# Design review: an antibody Fv against monkeypox virus profilin

The surface covered on monkeypox virus profilin consisted of several β-strands, their adjoining loops and a short stretch of helix. It presented a mixture of aliphatic, aromatic and charged side chains.

Target sequence: MAEWHKIIEDISKNNKFEDAAIVDYKTTKNVLAAIPNRTFAKINPGEVIPLITNHNILKPLIGQKFCIVYTNSLMDENTYAMELLTGYAPVSPIVIARTHTALIFLMGKPTTSRRDVYRTCRDHATRVRATGN

Starting Fv: VH: QVQLQQSGPRLVRPSQTLSLTCAISGDSLGKEVAFWSWIRQSPSRGLEWLGRTFEFNPEINDYAVSVKSRITVNPDTSRNQFTLQLNSVTPEDTALYYCAREIIPYGVISIWGQGTLVTVSS VL: QSALTQPASVSGSPGQSITISCTGTSSDVEDDDFDSWYQQHPDKAPKVLLYEDNERMSGVSSRFSGSKSGNTASLTISGLQAEDQADYHCSSDDFFIPAVFGGGTKLTVL

Predicted complex (target, then binder):
């Protein structure tokens, strides 16, 4: 709760990122925290379910906009990350990282390296997982 | 695997539009996610990336700043091909033009067409 | 706006090792500045040799290797052969950032 909003606040201070949200995947599948007035704040439960159940997903809807998956280790307990790009202009890197209870969605700006988005998103998820969440 | 075959005129007058076509073939087509791009090469400028389209979706096209106001890359999924249009050409646009396939997530240009030398002159 | 600088030419004798450098000029080079290397023989399209600094494309000889230190990437060709005489281009290879090429290096095998 307070931890989720703190993660979004920390991300928002960094000029490399365009959008972020944290979404429950265990119970309600609702947005727990998000940058307001951005695409990821609009993520709904129907978009969450395929991400965690379809290991061959290629073109998920995320905030009612298509994205394209090019690496999927989301459900792997060692990696717990999926890498995507926006299926719309401007082409931007996206990472989804899975904690024990939530998915952290992070979008970089078009000029932000995919490694920076991956590291930032996954590091937040790793820290949350260490708390049991 | 994937092969790229280029076609189009070799002479274009100044102020006209340069149009080139790249036909895509091969037994892996449509099974991997890729960008399809155009690169040109000249003695004075070397290799110069021009722009790309992604899975035949022009909404996610990306163009080099130097040509952004004049370039369009158009997909044609019905024919498995994509085109380059470069408007208002000048002699500085004289170059060897390549179409290419870029590998995601690296942006590596793994497959190149055979090249088309385009001369822009009166 | 990044530029990649390569020497205009290098030379070596058969059997020797040579190194071609590629240096970035932007302080943002460390942000996903994976480098790739292309070989281009006369009248031929470039062919990718290496990507992500040191990963060899399938079918490329282990005589080609790459390294990176700071904002400089290096291509090393060991056991130099006559067929290695070609132009070599470096490139930044993050697909989210428009590709930038070096000016090219002509390798002459003596």
């Amino acid at each position: 709760m307070a931890e989720w909003h703190k993660i979004i606040e920390d991300i928002s201070k960094n000029n490399k990122f365009e959008d972020a949200a944290i979404v429950d995947y265990k119970t309600t599948k609702n947005v727990l925290a998000a940058i307001p007035n951005r695409t990821f704040a609009k993520i709904n439960p129907g978009e969450v379910i395929p991400l965690i159940t379809n290991h061959n997903i290629l073109k998920p809807l995320i905030g009612q906009k298509f994205c394209i998956v090019y690496t999927n280790s989301l459900m792997d307990e060692n990696t717990y990350a999926m890498e995507l790009l926006t299926g719309y202009a401007p082409v931007s890197p996206i990472v989804i990282a899975r904690t024990h209870t939530a998915l952290i969605f992070l979008m970089g700006k078009p000029t932000t390296s995919r490694r920076d988005v991956y590291r930032t998103c996954r590091d937040h998820a790793t820290r949350v997982r260490a708390t049991g969440n | 695997q994937v092969q790229l075959q280029q076609s189009g005129p070799r002479l274009v007058r100044p102020s006209q539009t340069l149009s080139l076509t790249c036909a895509i073939s091969g037994d892996s087509l449509g099974k991997e996610v890729a960008f399809w791009s155009w690169i040109r090469q000249s003695p004075s400028r070397g290799l110069e990336w021009l722009g790309r389209t992604f899975e035949f979706n022009p909404e996610i096209n990306d163009y080099a700043v130097s040509v952004k106001s004049r370039i369009t890359v158009n997909p044609d999924t019905s024919r498995n091909q994509f085109t380059l249009q470069l408007n208002s050409v000048t002699p500085e646009d004289t170059a060897l033009y390549y179409c290419a396939r870029e590998i995601i997530p690296y942006g590596v240009i793994s497959i190149w067409g055979q090249g088309t030398l385009v001369t822009v002159s009166s | 706006q990044s530029a990649l600088t390569q020497p205009a030419s290098v030379s070596g004798s058969p059997g020797q090792s040579i190194t071609i450098s590629c240096t970035g000029t932007s302080s943002d080079v460390e942000d996903d500045d994976f480098d790739s290397w292309y070989q281009q023989h006369p009248d031929k399209a470039p062919k990718v040799l290496l990507y992500e600094d040191n990963e060899r494309m399938s079918g490329v000889s282990s005589r080609f290797s790459g390294s990176k230190s700071g904002n400089t990437a290096s291509l090393t060709i060991s056991g130099l052969q006559a067929e290695d005489q070609a132009d070599y281009h470096c490139s930044s290879d993050d697909f989210f950032i428009p590709a930038v090429f070096g000016g090219g290096t002509k390798l002459t095998v003596l």

All structures and binding outcomes described here came from computation, not from experiment. Binder residues carry a VH or VL prefix, and unprefixed residues belong to the target. Numbering is sequential along each chain rather than by an antibody scheme. Each round was built on, and compared with, the best design so far, called the template.

## The VL loops and CDR-H2

Round 1 combined VH Asn57Phe in CDR-H2, VL Asp32Gly in CDR-L1 and VL Asn54Asp in CDR-L2. The starting Fv could not be placed reliably on the target, so the old residues had no assignable partners. Predicted binding stayed about the same, the placement remained uncertain, and the mutations were set aside.

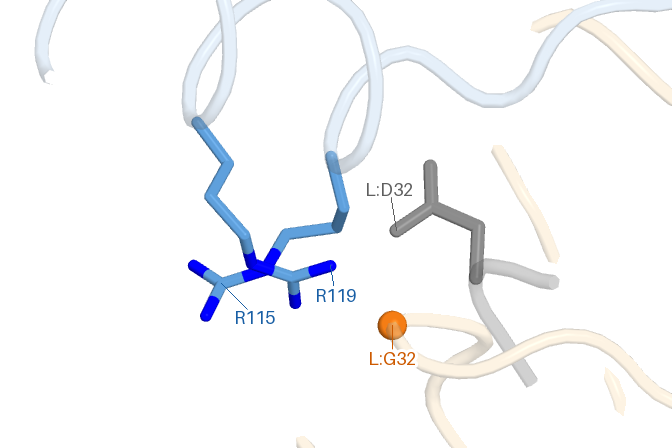
VL Asp32Gly near target Arg115 and Arg119, with the old binder overlaid on the new pose, the old side chain gray, the new residue orange and target residues blue. Here and below, any dashes link polar atoms that lie close in one sampled model; the text counts only contacts that most of the models share.

Round 2 tried VL Glu52Tyr in CDR-L2, where the glutamate's contacts were likewise unknown. It was predicted to weaken binding and was dropped. Without a dependable pose for either design, no contact could explain the loss.

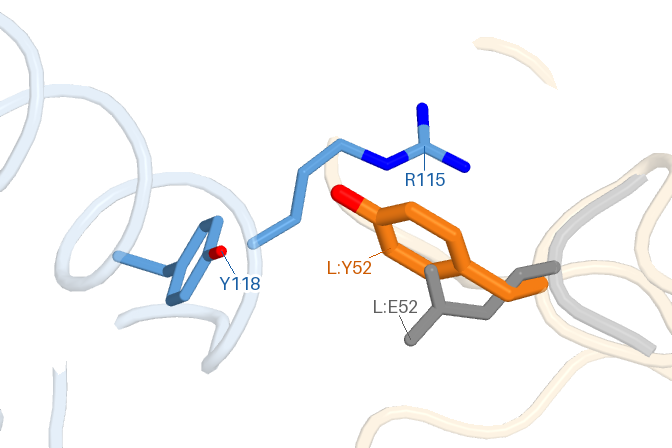
VL Glu52Tyr near target Arg115 and Tyr118, with the old binder overlaid on the new pose.

In round 3, VL Phe96Asn replaced a CDR-L3 aromatic ring, also without defined partners, with a small amide. Predicted binding was essentially unchanged. The pose was still unresolved, and the starting Fv remained the template.

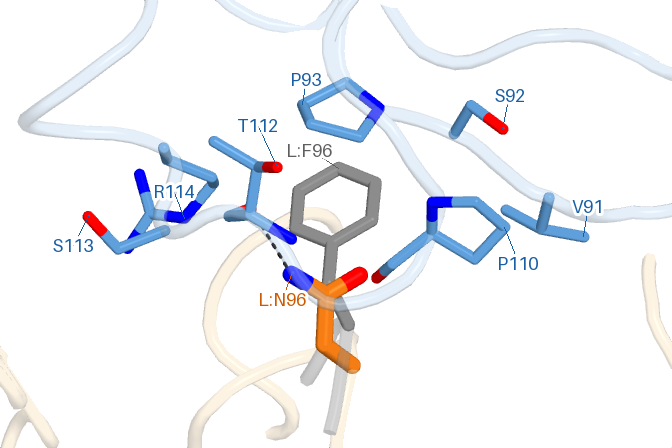
VL Phe96Asn among target Val91, Pro93, Pro110 and Arg114.

Round 4 made VL Asp94Leu in the same loop, at an aspartate whose surroundings were equally uncertain. This mutation was predicted to strengthen binding and entered the template. The Fv could now be placed, although the leucine made no consistent target contact. Any benefit was presumably indirect, perhaps through loop shape or the removal of a charge.

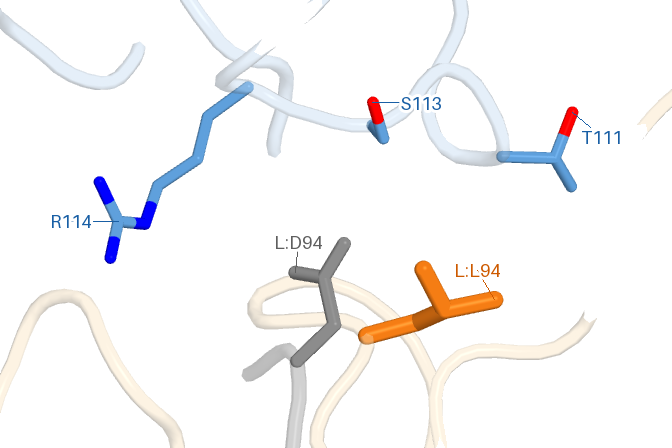
VL Asp94Leu with target Thr111, Ser113 and Arg114.

## CDR-H3 and the surface around Tyr70 and Arg114

Round 5 brought together VH Glu32Asn, VH Pro105Lys and VL Asp32Gly. The CDR-H3 proline had rested against Tyr70 and Arg114, while neither acidic residue had a regular partner. The set was predicted to strengthen binding greatly, and all three mutations were carried forward.

In a shifted pose, VH Lys105 lay against Tyr70, formed a salt bridge with Glu83 and made a backbone hydrogen bond to Arg114. VH Asn32 stayed free of the target, and VL Gly32 only grazed Arg115. Arg114 switched its salt bridge from VL Glu52 to VL Asp93 and gained a backbone hydrogen bond with VH Ile104. VL Phe95 reached Val91 as VL Phe96 left Val91 and Leu85. Lysine plausibly suited this spot because its aliphatic stem can cover a ring while its tip pairs with an acid, but this round alone could not assign credit.

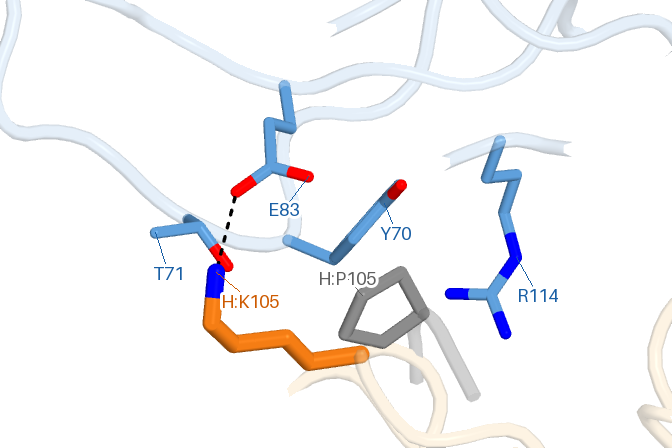
VH Pro105Lys with target Tyr70, Glu83 and Arg114, the old binder superposed on the new pose.

Round 6 made the single reversion VH Lys105Pro, replacing the residue that engaged Tyr70, Glu83 and Arg114. Binding was predicted to weaken, so the lysine stayed. Proline still touched Tyr70 and Arg114 but offered Glu83 no charge, and the pose moved, costing VH contacts with Leu85, Gly87 and Val91. This isolated a contribution from VH Lys105, probably involving its salt bridge.

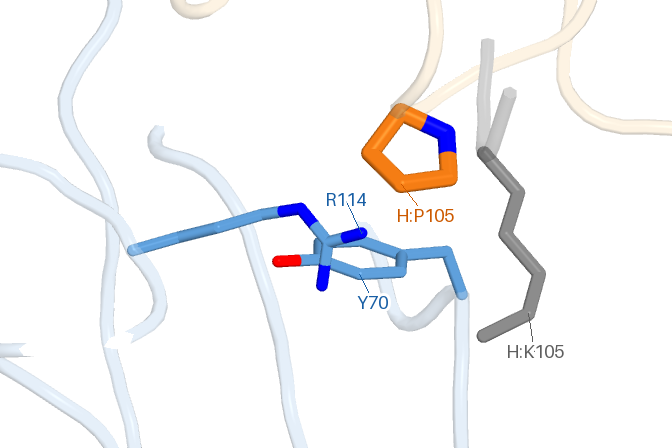
VH Lys105Pro with target Tyr70 and Arg114, the old binder superposed on the new pose.

Next door, round 7 introduced VH Tyr106Asp at a tyrosine that only brushed Arg114. The mutation was predicted to weaken binding and was not kept. The aspartate made a backbone hydrogen bond to Arg114, but VH Ile104 lost its own as the pose shifted. VH Phe54 also traded Ile68 for Val91, which VH Ile60 no longer reached. The rearrangement apparently cost more than the new polar contacts returned.

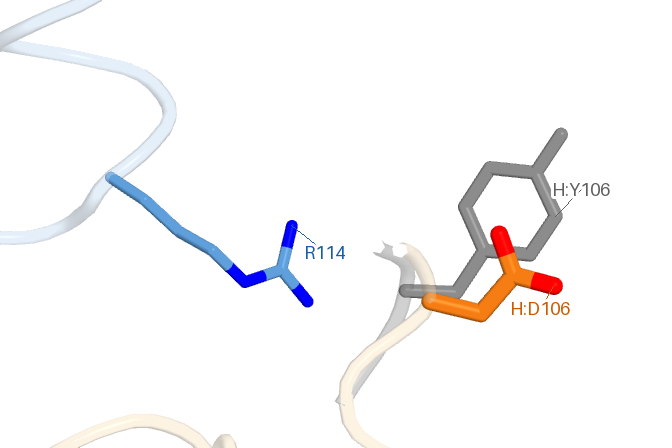
VH Tyr106Asp beside target Arg114.

## The target loops around Gly87 and Pro110

Round 8 paired VH Asn57Phe with VL Phe96Asn. VH Asn57 had hydrogen-bonded to the backbone of Gly87, and VL Phe96 had lain along Thr111, Thr112 and Ser113. Together the mutations were predicted to strengthen binding, and both joined the template.

VH Phe57 settled against Lys59, Phe66, Ile68 and Gly87, whereas VL Asn96 just reached Pro110. Adding a ring to a largely nonpolar patch while removing one from a polar stretch was a likely explanation, though the two effects were not separated. Both mutations had appeared in neutral rounds on the starting Fv, suggesting that their value depended on an established pose or on each other.

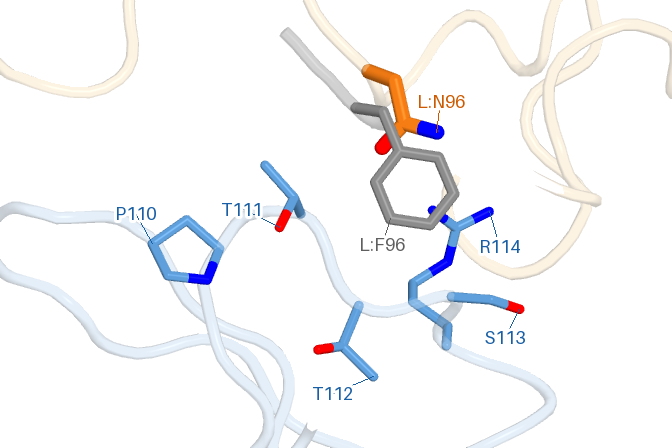
VL Phe96Asn alongside the target segment from Pro110 to Arg114.

## The Arg115 edge and the strand face

Round 9 tested VL Asp35Val, at a CDR-L1 aspartate in marginal contact with Arg115. It was predicted to leave binding much as it was, and the template stood. The valine had no lasting target contact, so the aspartate's approach to Arg115 probably counted for little.

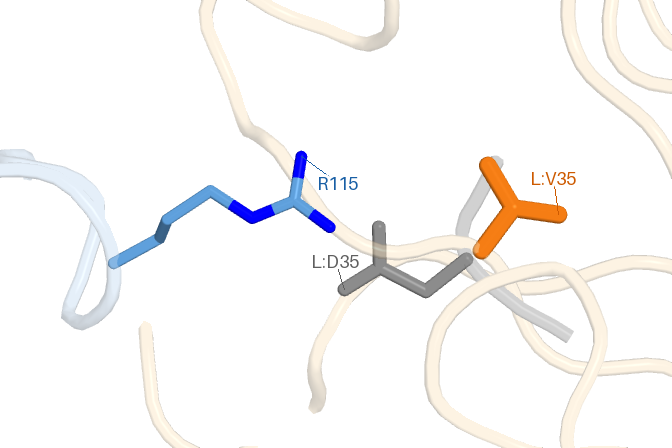
VL Asp35Val near target Arg115.

Round 10 made three conservative mutations: VH Ile104Met, VL Glu52Asp and VL Asp53Glu. VH Ile104 had packed against Tyr70 and Leu85 and made a backbone hydrogen bond to Arg114. VL Glu52 had skimmed Arg115, with which VL Asp53 formed a salt bridge. The combination was predicted to weaken binding and was discarded.

Both new acids paired with Arg115, and methionine still covered Tyr70 and Leu85. However, the backbone bond at VH position 104 disappeared, and VH Phe57 came away from Phe66 and Gly87. An added salt bridge seemed not to offset the poorer fit, although no single mutation could be blamed.

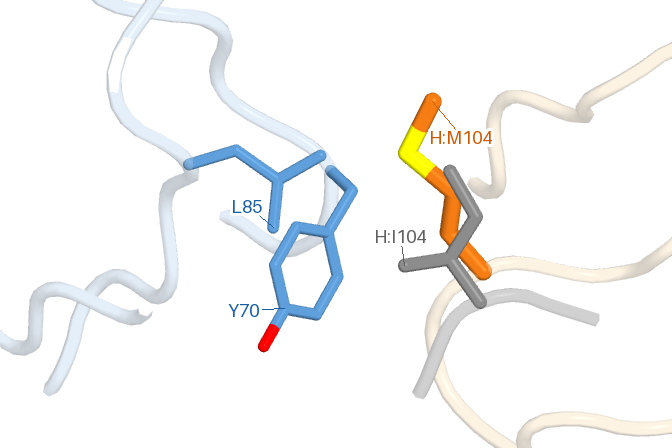
VH Ile104Met against target Tyr70 and Leu85.

In round 11, VH Val33Trp accompanied VL Asp35Gln. The CDR-H1 valine had sat on Leu58, Ile68 and Tyr70, and the aspartate at the fringe of Arg115. Predicted binding weakened, and neither mutation was retained. Tryptophan touched Leu58, Lys59 and Ile68 but not Tyr70, glutamine found no stable partner, and VH Lys105 lost its bridge to Glu83. Since VL position 35 had tolerated valine, the bulky indole was the likelier cause.

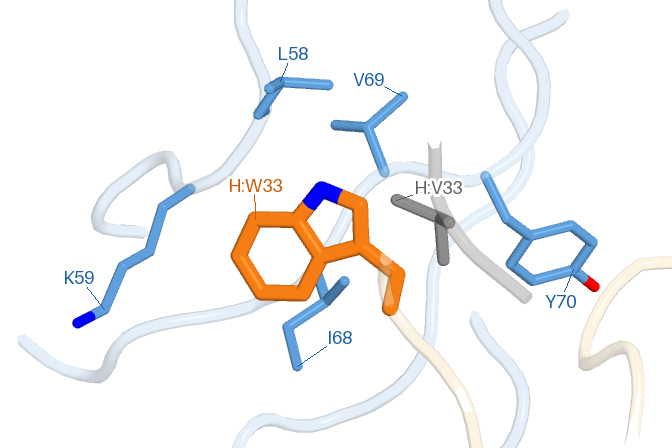
VH Val33Trp with target Leu58, Lys59, Ile68 and Tyr70.

## CDR-H2 and the periphery

Round 12 combined VH Phe56Asn, VH Phe57Ser and VH Gly107Leu. VH Phe56 had covered Leu58 and Lys59, VH Phe57 had contacted Lys59, Phe66, Ile68 and Gly87, and the glycine had scarcely met Arg114. These mutations were predicted to weaken binding severely and were rejected.

Neither small polar replacement held on to the target. VH Leu107 packed against Arg114, but VH Ile104 lost Leu85 and its backbone bond, and VH Lys105 left Tyr70. Both the missing aromatic surface and crowding in CDR-H3 may have contributed.

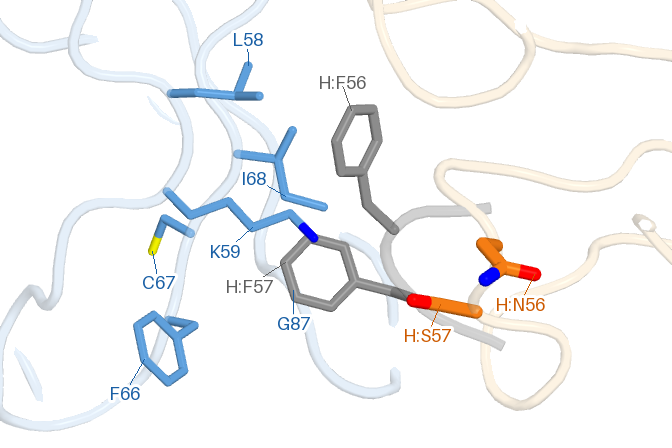
VH Phe56Asn and VH Phe57Ser with target Leu58, Lys59, Phe66, Ile68 and Gly87.

Round 13 introduced VH Lys31Thr, VH Ile60Leu, VH Ile109Phe and VL Ile97Thr. Of the old residues, only VH Ile60 had consistently touched the target, at Val91. The group was predicted to strengthen binding and became part of the template. VH Leu60 spread across Gly87, Tyr88, Ala89 and Val91, while the other three still lacked regular contacts. Leucine's different branching may have fitted this loop better, though indirect effects from its companions remained possible.

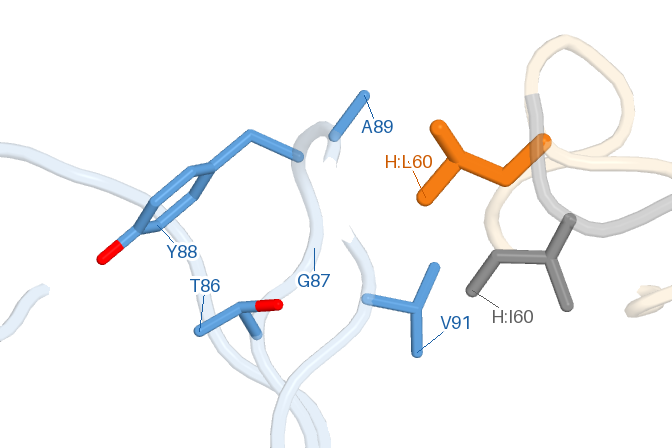
VH Ile60Leu with target Gly87, Tyr88, Ala89 and Val91.

Round 14 examined VL Asn54Asp alone, at a CDR-L2 position with no persistent partner. No appreciable change in binding was predicted, and the asparagine was kept. The aspartate did not engage the target either, and contacts gained and lost elsewhere appeared to balance.

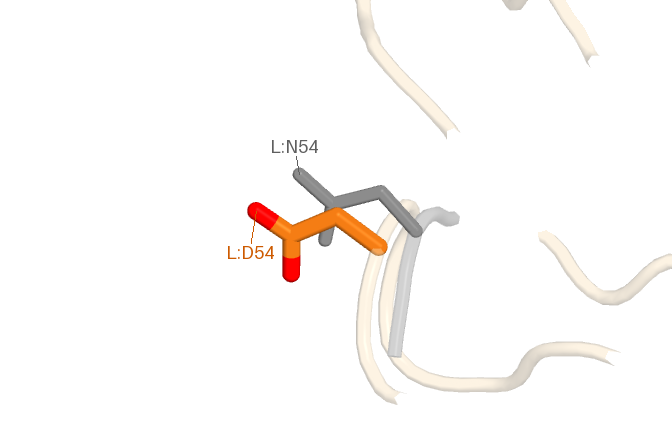
VL Asn54Asp, with no target residue near enough to be drawn.

Round 15 coupled VH Val33Ala with VH Phe57Tyr. The valine had contacted Ile68 and Tyr70, and the phenylalanine Lys59, Phe66, Ile68 and Gly87. The pair was predicted to weaken binding, leaving the template in place. Alanine hardly reached Tyr70. Tyrosine hydrogen-bonded to Lys59 and packed against it and Ile68, but gave up Phe66 and Gly87, while VH Phe56 lost Leu58 and Ile68. Thinner nonpolar packing was the probable cause, and either mutation could have produced it.

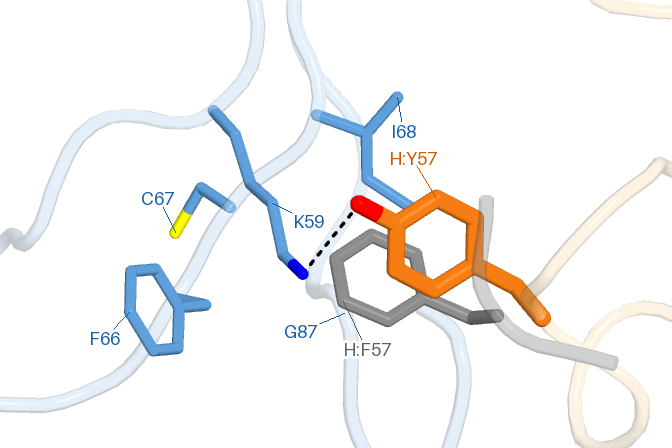
VH Phe57Tyr with target Lys59, Phe66, Ile68 and Gly87.

## The whole interface

The best design was the template from round 13, which had a confidently modelled interface and was predicted to bind far more strongly than the start. In VH it carried Lys31Thr, Glu32Asn, Asn57Phe, Ile60Leu, Pro105Lys and Ile109Phe. In VL it carried Asp32Gly, Asp94Leu, Phe96Asn and Ile97Thr.

Final Fv: VH: QVQLQQSGPRLVRPSQTLSLTCAISGDSLGTNVAFWSWIRQSPSRGLEWLGRTFEFFPELNDYAVSVKSRITVNPDTSRNQFTLQLNSVTPEDTALYYCAREIIKYGVFSIWGQGTLVTVSS VL: QSALTQPASVSGSPGQSITISCTGTSSDVEDGDFDSWYQQHPDKAPKVLLYEDNERMSGVSSRFSGSKSGNTASLTISGLQAEDQADYHCSSDLFNTPAVFGGGTKLTVL

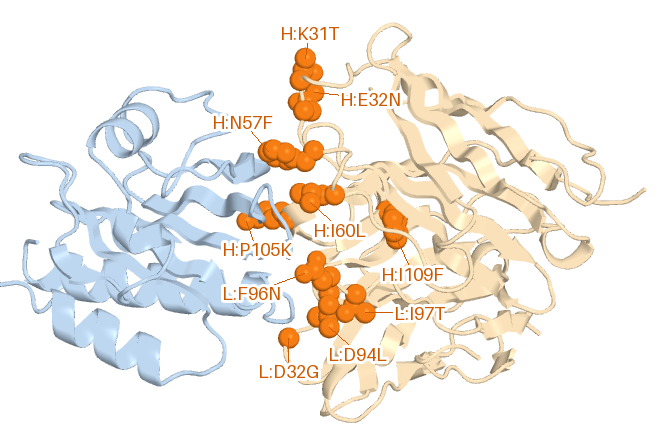
The final complex, with the target pale blue, the binder pale orange and side chains that differ from the start as orange spheres.

The predictions favored closely fitted nonpolar cover over Leu58, Phe66, Ile68, Tyr70, Leu85 and Val91. That meant a modest branched residue at VH position 33, phenylalanines at VH positions 56 and 57, leucine at VH position 60 and isoleucine at VH position 104, although these preferences came from combined mutations. VH Phe35, VH Phe54 and VL Phe95 completed the cover but were never varied.

The best-isolated contact preference was VH Lys105, lying on Tyr70 and pairing with Glu83. At the helix, the model paired VL Asp93 with Arg114 and VL Asp53 with Arg115, with VL Phe34 against both arginines. Framework VL Lys68 sat near Arg115 as a possible, untested repulsion. VL Leu94 was favored despite having no consistent contact.

The predictions disfavored designs with small polar residues in place of the CDR-H2 rings, tyrosine at VH position 57, a much larger or smaller residue at VH position 33, proline at VH position 105 or aspartate at VH position 106. Extra polar contacts to the arginines did not pay when the VH packing loosened with them.